The target, a bacterial RNA 2',3'-cyclic phosphodiesterase: MDAQKNIRAFLAVELSEEVLQAVDLLQAKLKKEIKGKISWTKSQGNHITLKFFGNIDKDDIKNICAVVEKQVALVLPLSLTIEKMGVFPDARRPRVLWLGATGDVEELTALQIKMESDFEGIGFERENRPFRAHLTLGRIKIPQETTGISESLSKYCNCTIGEFSCRELVLFQSKLTPQGAVYTKLKKFNFSG

The starting design, a 63-residue minibinder: MDKNKVRDALFYIAMDENGLLDYFKDFAEEKGDDSVDTLIAFLKKYNSDFDEDDEAFVREYFS

Computed backbone of the complex, before any changes:
């Protein structure tokens, strides 16, 4: 069978160090306020994923980079805000606790939609689900045995966690290990301006 | 199994929307089996935090 090197890659926005530290502080508070069987994310390496490419080779990387370079060249840096807390799928049986992204999110979404169309044109399947910028904080294993979720949602629904300037996109390689996914930066793409 | 349901299960168990779906497709192809049992085997291998409560959730989710 083919032992050819293929990598898994995705395109994302990185958060600033200051916002990541603010997320860490919030998560520390939530760990004290929410009781239950919860698997909390490690905040290092948190990002907002724009497109997952799956298995790609070196020719794919070249074509992906050409699309991204073209699209970011006309986009000025975006101001994004991490704020508001929510759960998926809903508050009755919450499974995932998340933070939202606001600010220039409509412009980020427009960029994502344009790139999605371009990526389809070079052979990458279009994502069926609408893009929603968010950060996951943790997963709730047993919703029925978990307390403090409603109180935390009420407390933090209007809180601003942090704001940062999104000046670039990053293409990451993803490697799956028994300890979870590990990410390596392949290329950065600077916005105009 | 339904691709979107598998994606949702991977998100709820591993907090991953799309990356693990791609890895699972390869895992299932190699096993020749796209079943709930194969998904649980995948998660046990690549999610060290996966336990009996998670397994019960996955089985209920696809029932």
């Amino acid at each position: 069978m083919d032992a050819q090197k293929n990598i898994r890659a995705f395109l994302a926005v990185e958060l600033s160090e200051e916002v990541l530290q603010a997320v860490d502080l919030l998560q520390a508070k939530l760990k004290k306020e929410i009781k239950g069987k919860i698997s909390w994310t490690k905040s290092q390496g948190n990002h907002i994923t724009l497109k997952f490419f799956g298995n790609i080779d070196k020719d794919d990387i070249k074509n992906i980079c050409a699309v991204v370079e073209k699209q970011v060249a006309l986009v000025l840096p975006l101001s994004l805000t991490i704020e508001k807390m929510g759960v998926f799928p809903d508050a009755r049986r919450p499974r995932v606790l998340w933070l939202g992204a606001t600010g220039d999110v409509e412009e980020l979404t427009a960029l994502q939609i344009k790139m999605e169309s371009d990526f389809e044109g070079i052979g990458f399947e279009r994502e069926n689900r609408p893009f929603r910028a968010h950060l996951t904080l943790g997963r709730i294993k047993i919703p029925q045995e978990t307390t403090g979720i409603s109180e935390s949602l009420s407390k933090y629904c209007n809180c601003t966690i942090g704001e940062f300037s999104c000046r670039e996109l990053v293409l990451f390689q993803s490697k799956l290990t028994p300890q979870g996914a590990v990410y390596t930066k392949l290329k950065k793409f600077n916005f105009s301006g | 199994m339904d691709k979107n349901k598998v994606r949702d299960a991977l998100f709820y168990i591993a907090m991953d929307e799309n990356g693990l779906l791609d890895y699972f497709k390869d895992f299932a192809e190699e096993k020749g089996d796209d079943s709930v049992d194969t998904l649980i085997a995948f998660l046990k291998k690549y999610n060290s935090d996966f336990d009996e409560d998670d397994e019960a959730f996955v089985r209920e989710y696809f029932s």

The site lay mostly on the target's strands and neighboring loops. It mixed basic residues, including Arg8, Lys37, Arg129, Arg139 and Lys141, with nonpolar surfaces at Phe52, Phe88 and Leu176. All structures and binding effects described here were computed, and none was measured. Each variant was compared with the parent sequence, meaning the best design up to that point.

Mutating aspartate 54 to lysine, in the binder's fourth helix, was predicted to destabilize the complex severely. The aspartate had formed salt bridges with the target's Arg139 and Lys141, so lysine probably replaced attraction with repulsion. The variant could not be placed reliably on the target.

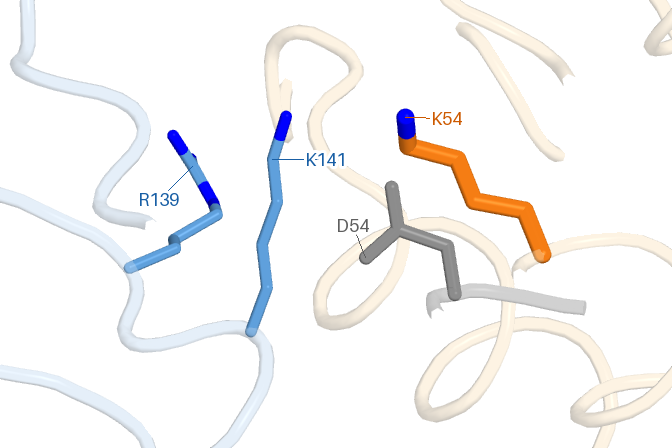
Aspartate 54 (gray) to lysine (orange), with the target's Arg139 and Lys141 in blue. Each close-up shows one of several predicted models, with close polar atoms joined by dashes; a bond that most other predictions lack is treated as absent in the text.

In the second helix, aspartate 22 to serine was expected to enhance affinity. Serine gave up a salt bridge to the target's Arg8 and packing around Phe52 and Gly54, but hydrogen bonded to Arg8 through both backbone and side chain. The binder's Asn18 also gained hydrogen bonds to target His47 and Tyr183, so the smaller residue may have let the helix settle differently. The mutation was carried forward.

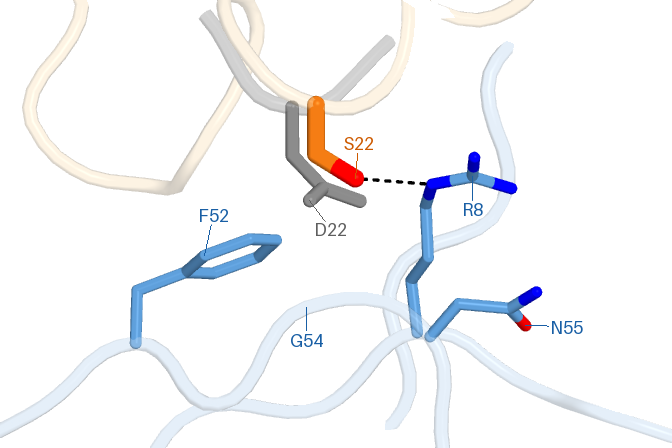
Aspartate 22 to serine, beside target Arg8, Phe52, Gly54 and Asn55.

Changing glycine 19 to glutamate, a turn earlier in that helix, was predicted to stabilize the complex. Glycine had only grazed the target's Phe52, whereas glutamate lay against the ring and hydrogen bonded to target Ser174 and Tyr183. These gains apparently outweighed the loss of hydrogen bonds from the binder's Asn18, and Glu19 joined the parent sequence.

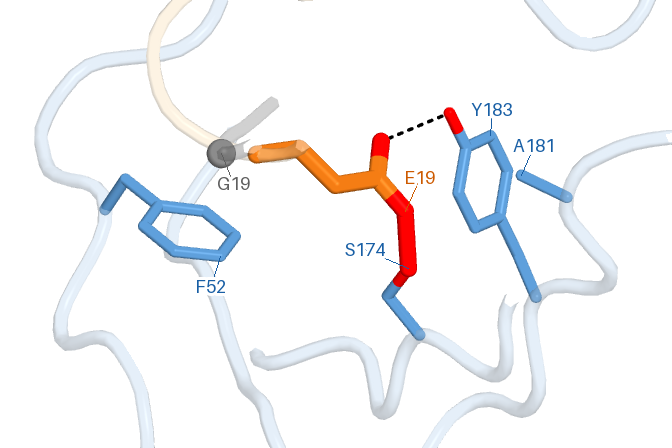
Glycine 19 to glutamate, with target Phe52, Ser174 and Tyr183.

Aspartate 54 to glutamate was expected to reduce affinity. The salt bridge and packing with target Lys141 survived, but the binder's Glu19 lost its bond to target Tyr183, and contacts around target Pro178 were rearranged. The longer side chain may have kept its partner only by nudging the binder.

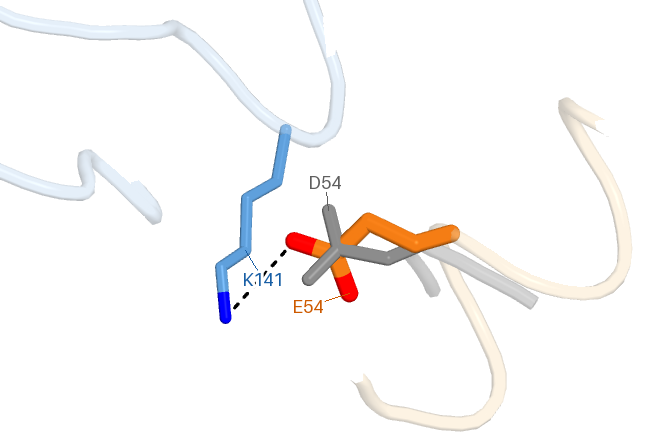
Aspartate 54 to glutamate, next to target Lys141.

Together, alanine 14 to lysine in the first helix and aspartate 26 to glutamate in the second were predicted to destabilize the complex. Position 14 kept its backbone hydrogen bond to target Arg139, and position 26 its salt bridge to target Arg8. The binder's Met15 lost contact with target Gly45 and its bond to Arg139, but neither mutation could be singled out.

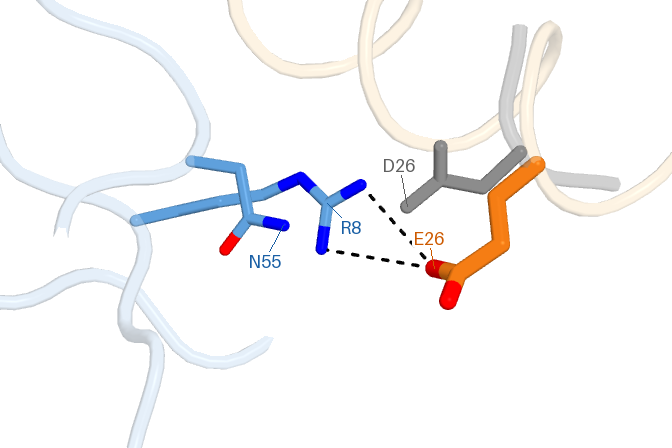
Aspartate 26 to glutamate, with target Arg8 and Asn55.

Trimming isoleucine 13 to valine, in the first helix, left the expected affinity about the same. Both residues merely brushed the target's Arg139, which suggested that the extra carbon contributed little. The parent sequence kept isoleucine.

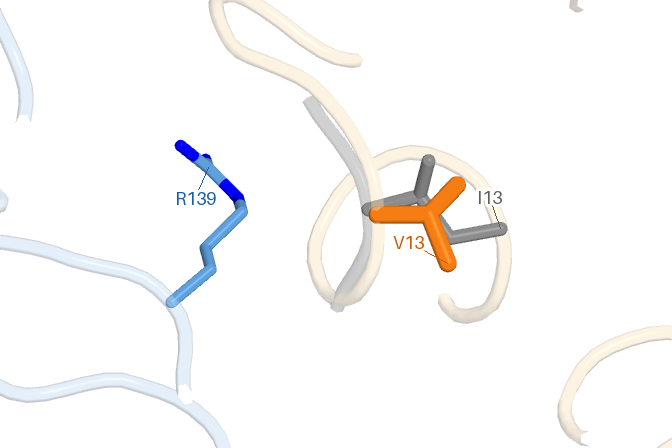
Isoleucine 13 to valine, near target Arg139.

A variant combining phenylalanine 42 to tyrosine, in the third helix, with aspartate 54 to tyrosine was predicted to destabilize the complex greatly. Phe42 had rested against target Leu176, and Asp54 had paired with target Lys141. No dependable binding arrangement emerged. Losing the acid was a plausible cause, given the other results at position 54, though the added hydroxyl at 42 could also have mattered.

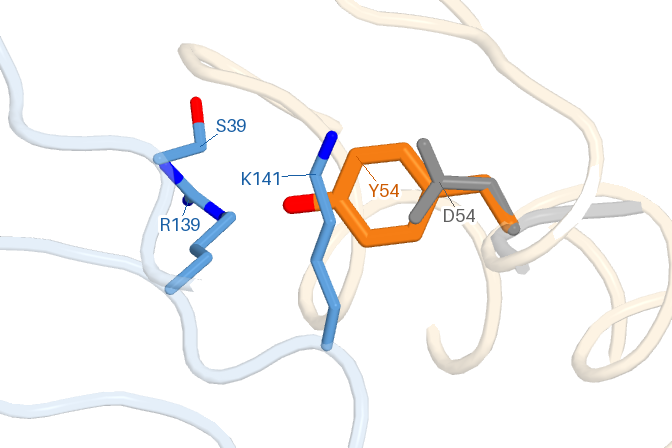
Aspartate 54 to tyrosine, with target Ser39, Arg139 and Lys141.

In the loop before the fourth helix, aspartate 51 to asparagine was expected to reduce affinity sharply. Aspartate had made salt bridges to the target's Lys37 and Lys141, while asparagine kept only a faint contact with Lys141. Because the two side chains are nearly the same size, the result pointed to charge.

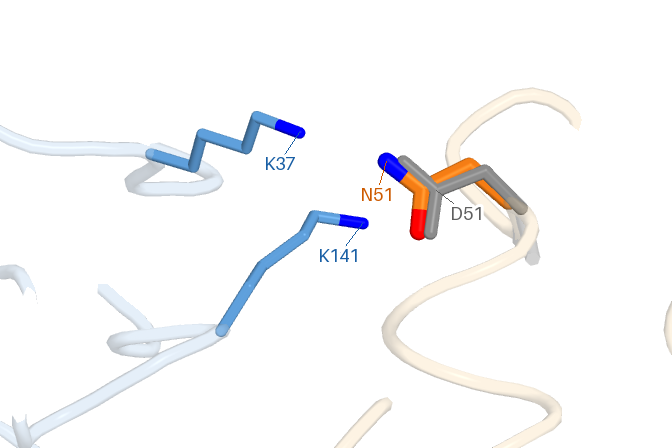
Aspartate 51 to asparagine, beside target Lys37 and Lys141.

Mutating glutamate 19 to tyrosine was predicted to destabilize the complex. The ring still leaned on target Phe52, but the hydrogen bonds to target Ser174 and Tyr183 disappeared. Covering Phe52 seemed to be only part of this position's job.

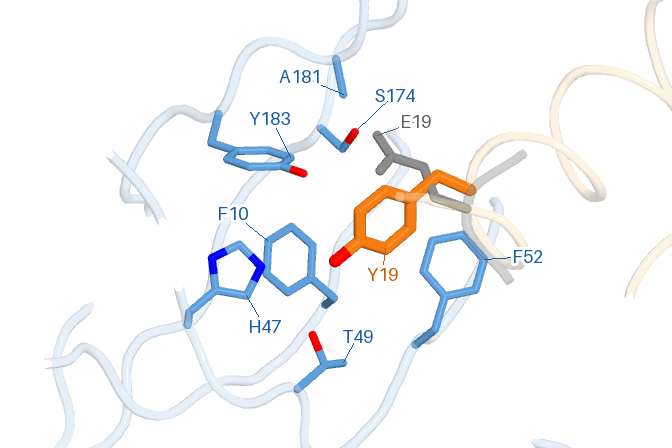
Glutamate 19 to tyrosine, among target residues including Phe52, Ser174 and Tyr183.

Pairing tyrosine 23 to phenylalanine, in the second helix, with aspartate 51 to glutamate was expected to reduce affinity substantially. Phe23 preserved the packing against target Arg8, Lys175 and Leu176, but had no hydroxyl to bond with the target backbone at Ser174 and Leu176. Glu51 retained the lysine salt bridges. The missing hydroxyl was the more obvious suspect, although neither mutation was tested alone.

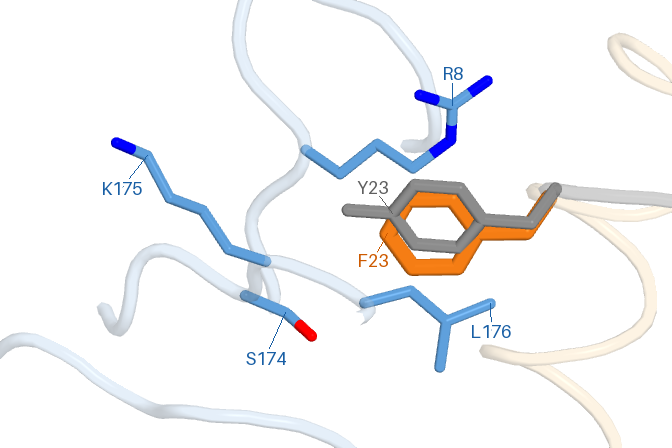
Tyrosine 23 to phenylalanine, with target Arg8, Ser174, Lys175 and Leu176.

Arginine 7 to lysine, in the first helix, made little difference to predicted stability and was not retained. Lysine preserved the salt bridge to target Glu127. It lost a hydrogen bond to target Asn128 and packing with Arg129, perhaps offset by no longer crowding that arginine's positive charge.

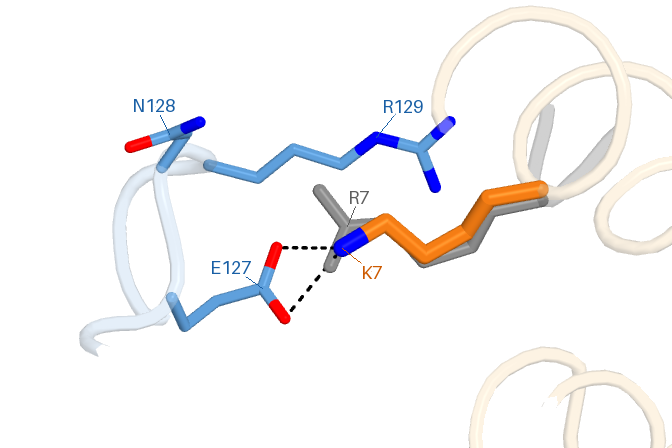
Arginine 7 to lysine, alongside target Glu127, Asn128 and Arg129.

Near the start of the same helix, asparagine 4 to serine was expected to leave affinity essentially unchanged. Asparagine had scarcely reached target Asn128, and serine made no lasting contact, so there was probably little to lose. The parent sequence stayed as it was.

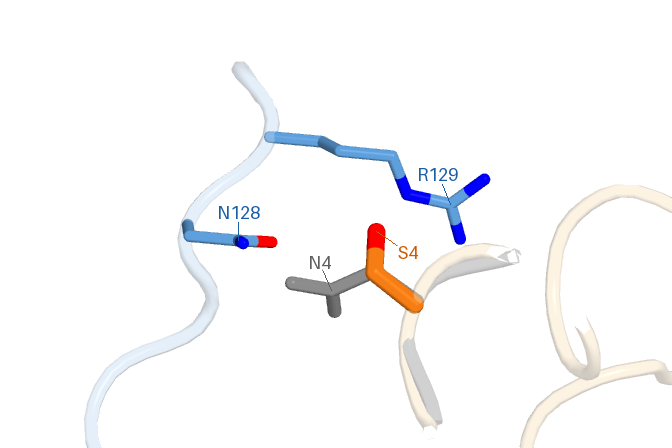
Asparagine 4 to serine, near target Asn128 and Arg129.

Alanine 14 to proline was predicted to destabilize the complex markedly. The backbone hydrogen bond to target Arg139 gave way to packing against target Ser39. The binder shifted, and its Lys3 and Arg7 lost their salt bridges to target Glu125 and Glu127. Proline lacks an amide hydrogen and restricts the backbone, so it may have distorted the end of the helix.

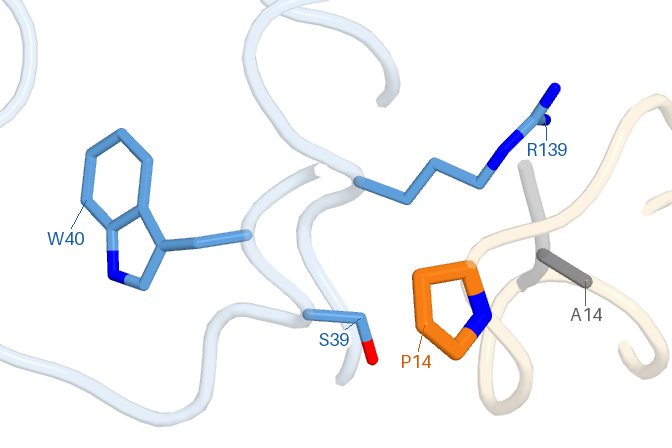
Alanine 14 to proline, with target Ser39, Trp40 and Arg139.

With aspartate 53 to phenylalanine, in the fourth helix, predicted stability held roughly steady. The ring traded a salt bridge with target Lys37 for packing against that lysine, and stayed in touch with target Ile142. Lysine's long hydrocarbon stem may have made this an even exchange. The mutation was not kept.

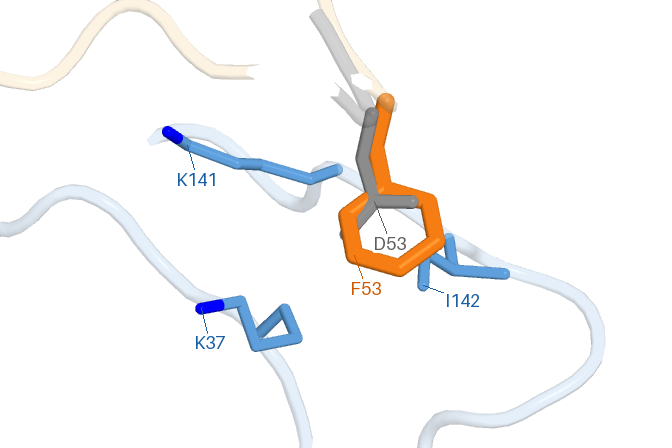
Aspartate 53 to phenylalanine, beside target Lys37, Lys141 and Ile142.

Combining asparagine 4 to aspartate with methionine 15 to glycine, in the loop after the first helix, was expected to enhance affinity greatly. Asp4 formed a salt bridge and a backbone hydrogen bond with target Arg129. Gly15 gave up methionine's packing against target Thr41 and Gly45 and its backbone bond to Arg139. Meanwhile, the binder's Asn18, Glu19 and Tyr23 gained contacts with target Glu127, Tyr183 and Ser174, respectively. The new charge, a more flexible loop or both could have been responsible, and both mutations entered the parent sequence.

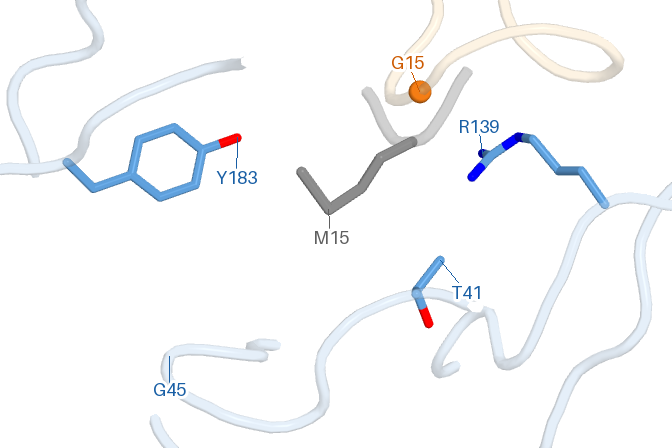
Methionine 15 to glycine, with target Thr41, Gly45, Arg139 and Tyr183.

Reverting glutamate 19 to glycine was predicted to destabilize the complex. It removed the hydrogen bonds to target Ser174 and Tyr183 and most of the contact with Phe52, and the binder's Asp4 let go of target Arg129. Glutamate therefore appeared to remain useful in the new background.

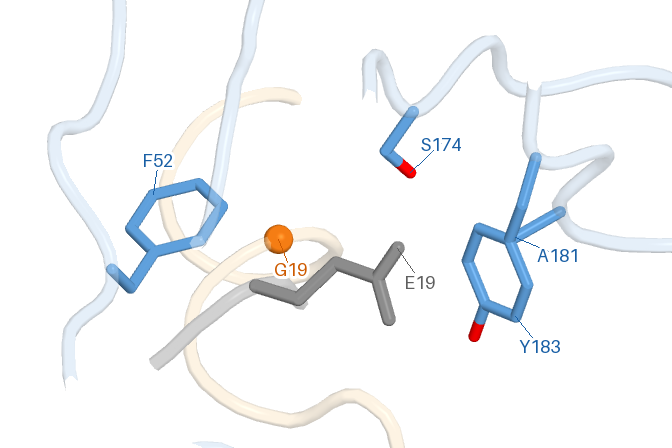
Glutamate 19 to glycine, near target Phe52, Ser174 and Tyr183.

In the third helix, tyrosine 46 to phenylalanine was expected to have little effect on affinity. Either ring sat against target Leu176, Thr177 and Pro178, which suggested that this hydroxyl was dispensable. Tyrosine stayed in place.

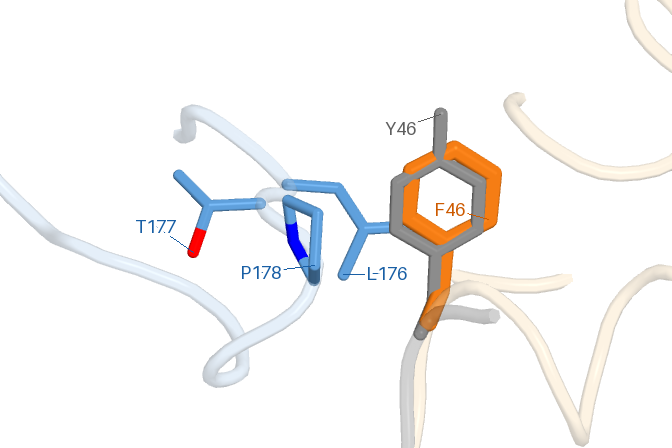
Tyrosine 46 to phenylalanine, with target Leu176, Thr177 and Pro178.

The best design carried asparagine 4 to aspartate, methionine 15 to glycine, glycine 19 to glutamate and aspartate 22 to serine. It was predicted to form a far more stable complex than the starting design.

Its sequence: MDKDKVRDALFYIAGDENELLSYFKDFAEEKGDDSVDTLIAFLKKYNSDFDEDDEAFVREYFS

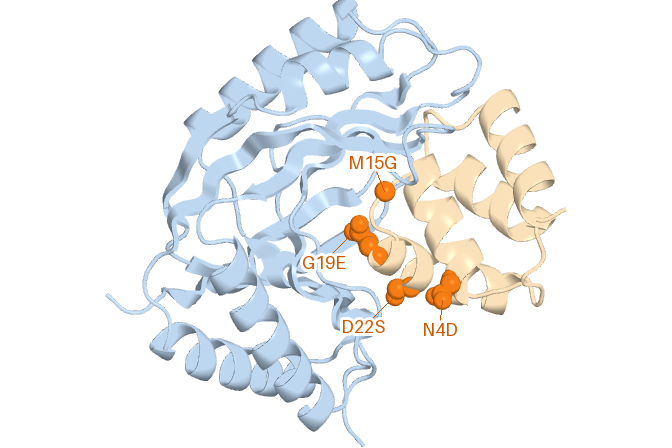
The whole complex, with the target pale blue, the binder pale orange and the mutated side chains as orange spheres.

Overall, the predictions favored a binder that met this target's basic residues with well-placed acids. Aspartate was preferred at position 51, facing target Lys37 and Lys141, and at 54, where even glutamate fell short. Asp4, opposite target Arg129, was favored together with Gly15. Position 22 was an exception, since a small, neutral serine did better beside target Arg8.

In the second helix, the predictions favored glutamate at 19, which both covered target Phe52 and reached the hydroxyls of Ser174 and Tyr183, and probably tyrosine at 23 for its bonds to the target backbone. The binder's Phe11 and Tyr12 covered the target patch around Phe88 and Pro89, though they were never varied, while rings at 42 and 46 covered target Leu176. Binder positions 7, 13 and 46 tolerated conservative swaps, and 53 accepted phenylalanine. The changes to avoid, by these predictions, were removing or reversing the charge at 51 or 54, giving up the hydrogen bonds at 19, and placing proline at 14.